# Substitutions in a nanobody against a PemK/MazF family toxin

The target was a type II toxin-antitoxin system PemK/MazF family toxin from Agaricineae.

Target sequence: MSYQYFNEGDIMKAKPKHFIPRPEGAGNVGQHPVIILTSPDPNGYVLVAPMSHNHPDGTPTRRASRYGLPVDPVKGESQVNVGHPKVIHQDNLRPNKPHAAMRYQDYLALKTDIFQHVPRQTW

Starting nanobody: QLQLVESGGGLVQAGGSLRLSCTASGSTFVMGWFRQGPGKEREFVAYIWSSGGSTYYADSVKGRFTISRDNAKNTLYLQMNSLKSEDTAVYYCAAISFSSPGTKVWGKGTRVTVSS

A model of the two together, with the target as the first chain:
Amino acid sequence: MSYQYFNEGDIMKAKPKHFIPRPEGAGNVGQHPVIILTSPDPNGYVLVAPMSHNHPDGTPTRRASRYGLPVDPVKGESQVNVGHPKVIHQDNLRPNKPHAAMRYQDYLALKTDIFQHVPRQTW
Amino acid sequence: QLQLVESGGGLVQAGGSLRLSCTASGSTFVMGWFRQGPGKEREFVAYIWSSGGSTYYADSVKGRFTISRDNAKNTLYLQMNSLKSEDTAVYYCAAISFSSPGTKVWGKGTRVTVSS
């Protein structure tokens, strides 16, 4: 296995400047935890759900504790982006230290929440 | 711009079977079905993720409905067996693409009526 081995449900780190499309203002934003949602495609691209205390207004999120994820006792609970998953090349993912992954049932709940809460197009 | 076209709806007797199809105009990372029965809110039915093949079913359809997809045809299927009157609804295909992962695209729906 290479140093870049990861699985669906693993928690990795990524800088938002590497998201496609690149978010405005992302050049100054440090690494954030991301949850791996897919295996890499043939070109190495992966879908992720970012975790952060700050998400754009109106973005559907769920509290980390919903998925059994730890809560920082000082900064409080992180939010998982279930409304706008992000695309990133696998070469821009960094390992979480220590290794972290969601329990399978929590990961399934996350995938369900993403499918339910990504906003619809106009009818 | 992703487009979804459902087909396969119709009138079927209770206990019968029906197969719904949904063809996408491009690649998706998740596709699934919602339904809206008369006088009811739209409810989740099932989804399938393209990576890993993860599937999930609402409790009301587990064991009776099977979701599958043909990636070569960009087509989603819902095999509905042991149909009940409570399955009567407009069934909507929904999908999310890699090119626009912040937007869930919906089809126009296909009507399923289960009669006794």

All structures and binding outcomes described here were predicted by computation, and none was measured experimentally.

## G32D + Y56S

The first candidate introduced G32D + Y56S into the starting nanobody, its parent, and predicted affinity was far lower. In the parent, binder G32 lay at the fringe of target F115, while binder Y56 rested against target helix residues L108 and T112. The candidate could not be placed reliably on the target, and neither substitution could be blamed separately.

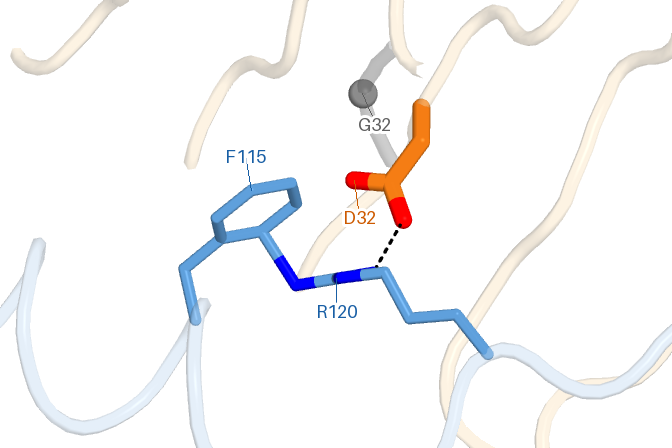
G32D beside target F115 and R120, with the old residue gray, the new one orange and target residues blue. Only one of the repeated predictions is pictured each time, with dashes for its possible hydrogen bonds; the text follows the consensus of the predictions, so the two can differ.

## S54N + K104Q

With S54N + K104Q, the nanobody was a poorer predicted binder. Binder N54 kept the serine's hydrogen bond to target K111 and added packing against it and L108. Binder Q104 preserved much of the lysine's backbone bonding, but lost the hydrogen bond to target Q116 and the packing against F115. Those losses may have mattered, although neither substitution was tested alone.

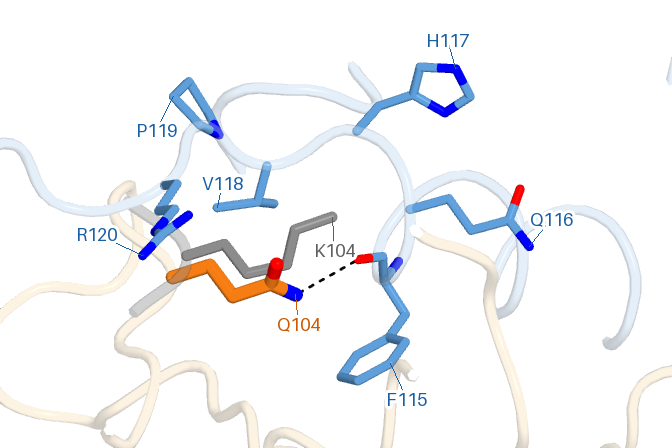
K104Q beside the target stretch from F115 to R120.

## W49S

Predicted affinity was far lower after W49S. The binder's tryptophan had spanned target L37, T38, L47, K111 and I114, bridging loop, strand and helix. With serine, no dependable complex emerged, probably because so small a side chain could not cover this largely nonpolar patch.

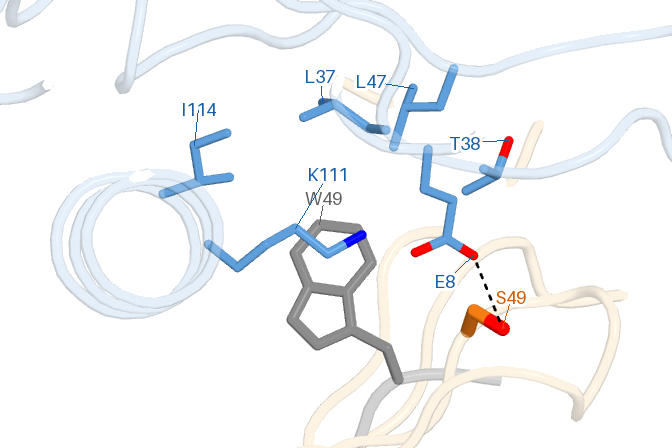
W49S among target L37, T38, L47, K111 and I114.

## M31F + K104Y

M31F + K104Y gave a much poorer predicted binder. Binder residue 31 only grazed target F115 in either form. Binder Y104 lay against target V118 and P119 and bonded to the I114 backbone, but the lysine's hydrogen bonds to the backbone of F115, Q116, P119 and Q121 disappeared. The nanobody also shifted on the target, which either substitution could have caused.

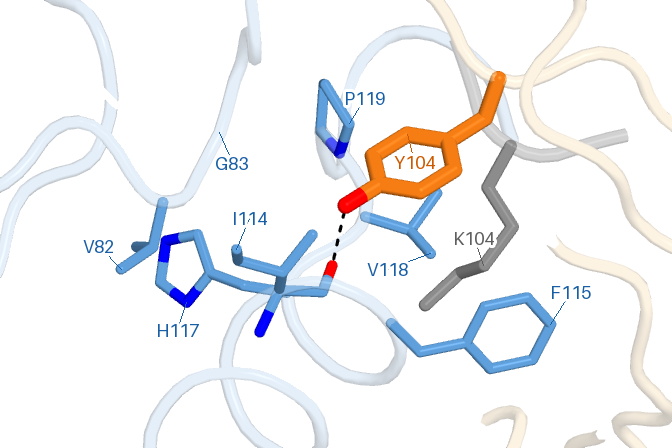
K104Y with target I114, F115, V118 and P119.

## S54L

On its own, S54L lowered predicted affinity. The binder's serine had formed a hydrogen bond with target K111, whereas leucine could only pack against K111 and L108. The added nonpolar contact apparently did not repay the loss of a polar partner for the lysine.

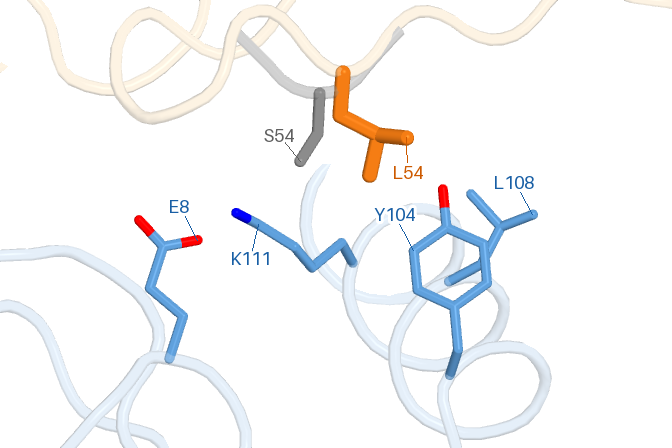
S54L near target E8, L108 and K111.

## F98M

The F98M candidate was a poorer predicted binder than the parent. Binder F98 had leaned on target L47, while methionine merely brushed V87. New contacts elsewhere, including a hydrogen bond from binder S51 to target S39, seemed insufficient to replace that packing in this parent.

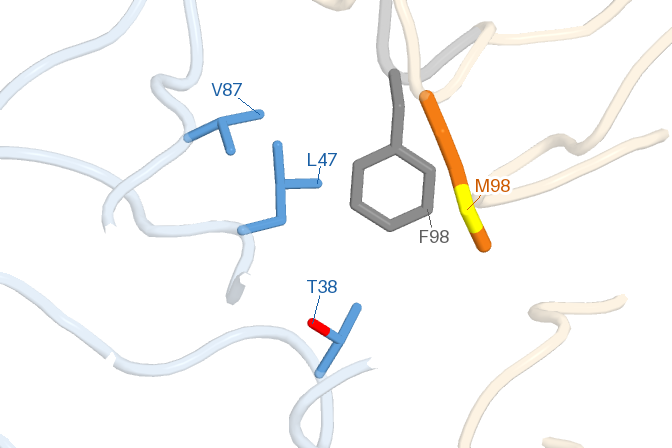
F98M with target T38, L47 and V87.

## G52N + K104I

Combining G52N + K104I made predicted affinity far lower. Binder G52 had scarcely met target E8, whereas binder K104 had hydrogen-bonded to the backbone at the end of the target helix. Isoleucine has no side-chain donor for such bonds. This offered a plausible explanation, but the candidate's placement was uncertain and G52N may have contributed.

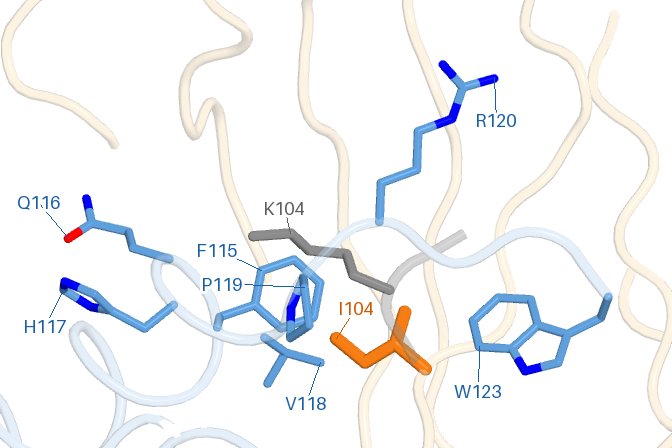
K104I alongside target F115 to R120 and W123.

## G32V

G32V alone produced a far poorer predicted binder. The binder's glycine had made only glancing contact with target F115, yet valine left no reliable binding arrangement. There may have been no room for a side chain here, either beside F115 or within the nanobody itself.

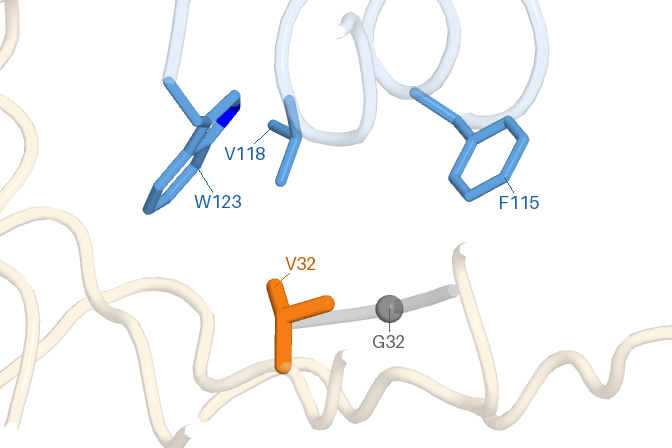
G32V near target F115, V118 and W123.

## G32M + S54T

For G32M + S54T, predicted affinity was far lower. Threonine retained a hydroxyl like the one binder S54 offered target K111, but the complex was too uncertain to show whether that bond survived. The result matched the other replacements of binder G32, although a cost from S54T could not be excluded.

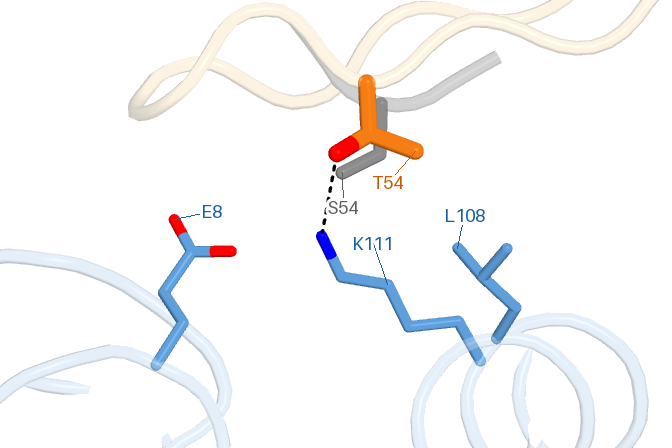
S54T with target E8, L108 and K111.

## W49Y + S51L

The nanobody carrying W49Y + S51L was a much poorer predicted binder. Binder S51 had hydrogen-bonded to target E8 and the S39 backbone, which a leucine side chain cannot do. Tyrosine offered less surface than binder W49 to the patch around target L37 and L47. Either change might explain why no convincing complex was found.

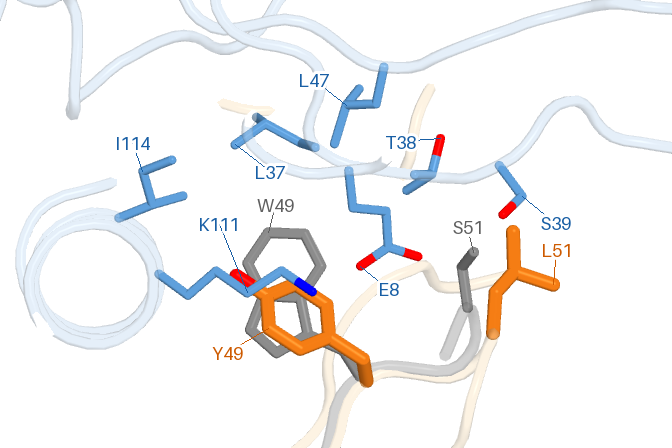
W49Y + S51L among target E8, L37, T38, S39 and L47.

## P101G

P101G raised predicted affinity, and this candidate replaced the starting nanobody as the parent. Binder P101 had packed against target L47 and P85, while glycine instead made a backbone hydrogen bond to H84. Binder F29 gained contact with target T38, Y45 and V46.

In exchange, binder Y47 lost its bonds to the target helix backbone, and binder W49 lost contact with target I114. Removing proline's ring frees the backbone, which may have let the binder loop settle more favorably.

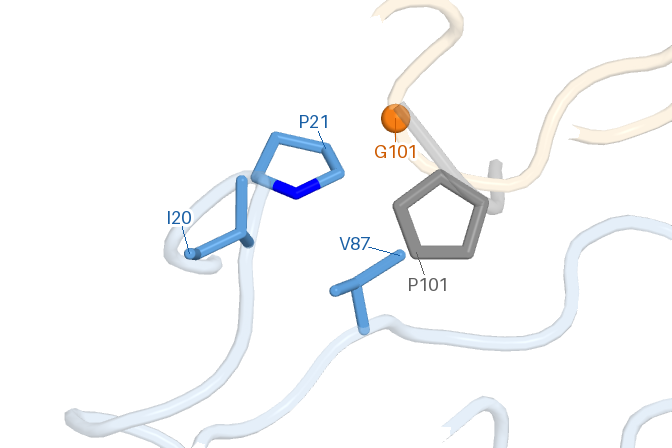
P101G near target I20, P21 and V87.

## Y56N + F98A

Adding Y56N + F98A to the P101G parent gave a better predicted binder, and both substitutions were carried forward. Binder N56 replaced the tyrosine's packing against target T112 with a hydrogen bond, a suitable match for threonine's hydroxyl. Binder A98 kept contact with target Y45 but gave up V87.

The contrast with F98M may have reflected context, since in this parent F98 no longer rested on target L47 and its ring was perhaps dispensable. Neither substitution could be credited alone.

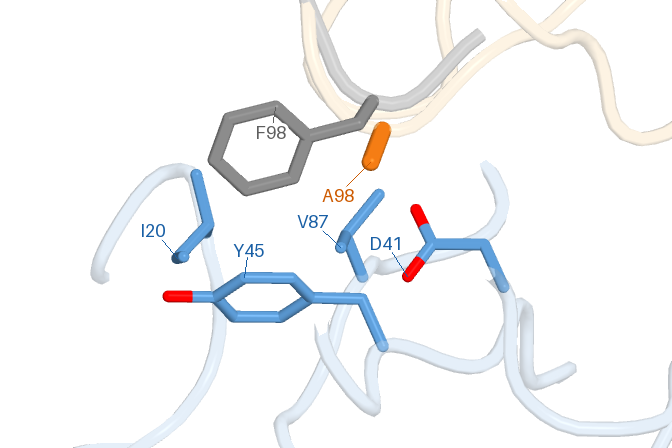
F98A with target I20, D41, Y45 and V87.

## A94W

Relative to the new parent, A94W had lower predicted affinity. Both alanine and tryptophan touched target F115, but with the larger residue, binder F34 and F44 lost their hold on it, and F34 also left target Q116. Despite gains elsewhere, the tryptophan appeared to crowd an existing aromatic cluster.

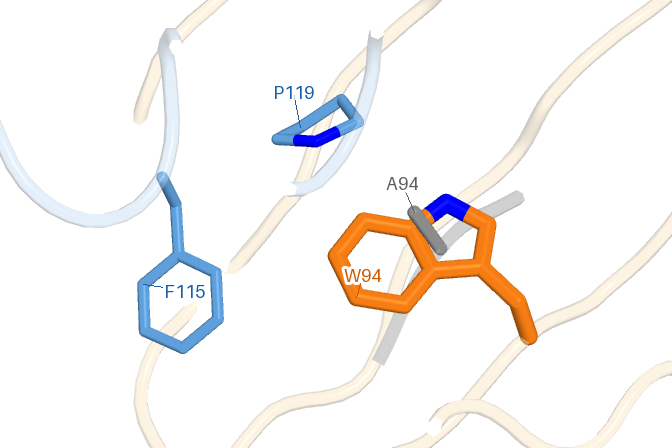
A94W beside target F115 and P119.

## G102R

G102R made the nanobody a far poorer predicted binder. Binder G102 had skimmed target L47, H84, P85 and V87. Arginine packed against V87 and bonded to the target I20 backbone, while binder S54 lost its bond to target K111. These contacts did not readily explain so large a decline.

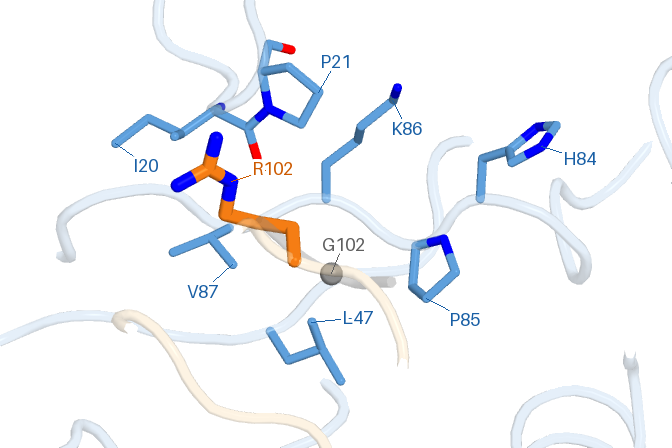
G102R among target I20, L47, H84, P85 and V87.

## V30W + G101L

Predicted affinity was much lower with V30W + G101L. Binder V30 had touched only target F115, whereas tryptophan also spread over L37, T38, L47, K111 and I114. Binder W49 lost target T38 and L47, suggesting that the tryptophans competed for one patch. Binder L101 kept the backbone bond to target H84 and reached P21, but may have restricted the loop. The two effects could not be separated.

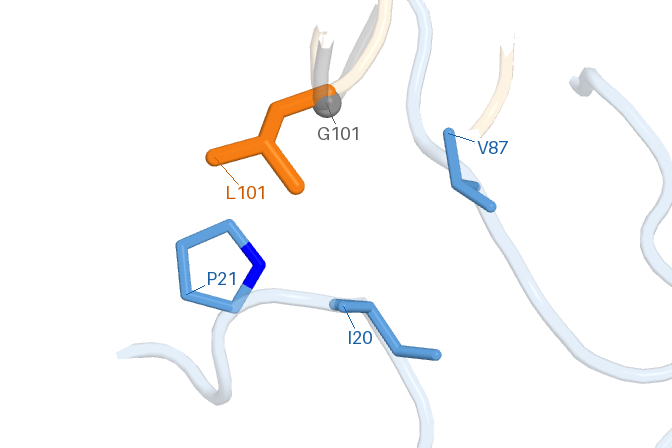
G101L near target I20, P21 and V87.

## S51R + G52R

S51R + G52R left predicted affinity about the same, and the parent was retained. Binder R51 lost the serine's hydrogen bonds to target E8 and S39, keeping only a faint contact with S39, and binder R52 found no consistent partner. The contacts did not reveal why this was tolerated, but the serine's bonds seemed inessential in this parent.

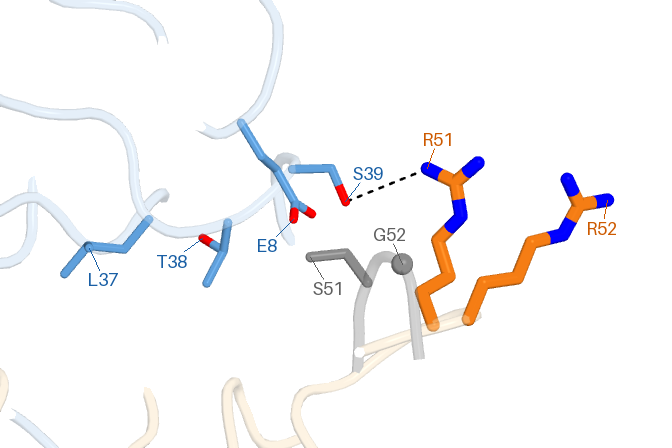
S51R + G52R with target E8, L37, T38 and S39.

## S97N

After S97N, predicted affinity was essentially unchanged, so the substitution was not kept. Binder residue 97 made only marginal contact with target V87 as either serine or asparagine, consistent with a small role at the interface.

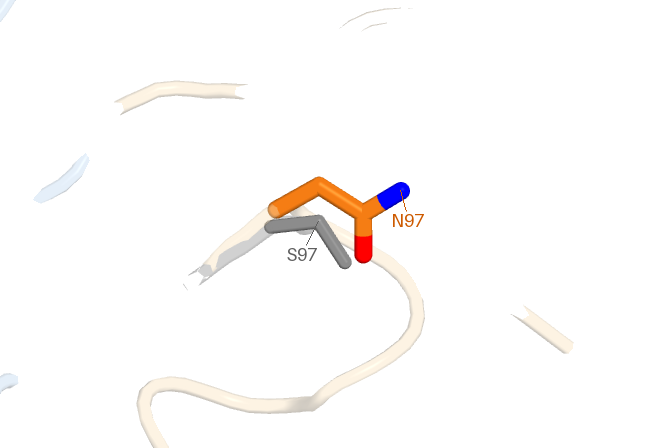
S97N, with no target residue near enough to be drawn.

## Y56N + F98A + P101G

The best design overall carried Y56N + F98A + P101G. Its predicted affinity was far higher than that of the starting nanobody, and its interface was modelled with confidence.

Final sequence: QLQLVESGGGLVQAGGSLRLSCTASGSTFVMGWFRQGPGKEREFVAYIWSSGGSTNYADSVKGRFTISRDNAKNTLYLQMNSLKSEDTAVYYCAAISASSGGTKVWGKGTRVTVSS

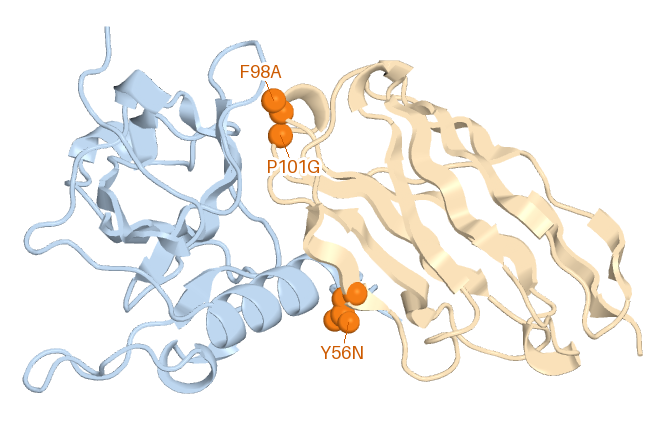
The final complex, with the target pale blue, the binder pale orange and the side chains that differ from the start as orange spheres.

## What the predictions favored

The predictions favored nonpolar coverage of two target regions. Target F115 was surrounded by binder V30, F34, F44, Y47, A94 and K104, while the surface around target T38 and L47 was covered by the aromatic rings of binder F29 and W49. Small residues at binder positions 32 and 94 appeared to leave room for the packing around F115.

Polar binder residues complemented this packing: S54 bonded to target K111, Y47 and N56 to target T112, and K104 to the backbone of target F115 and H117. In the binder loop facing target H84 and V87, glycine was favored at 101 and 102. Alanine at 98 was favored in combination with N56.

The predictions argued against enlarging binder G32, A94 or G102, shrinking W49, or making S54 nonpolar. Replacing K104 and enlarging V30 were also disfavored, though only tested alongside other substitutions. Bulky side chains often made new contacts while established ones were lost, and predicted affinity fell.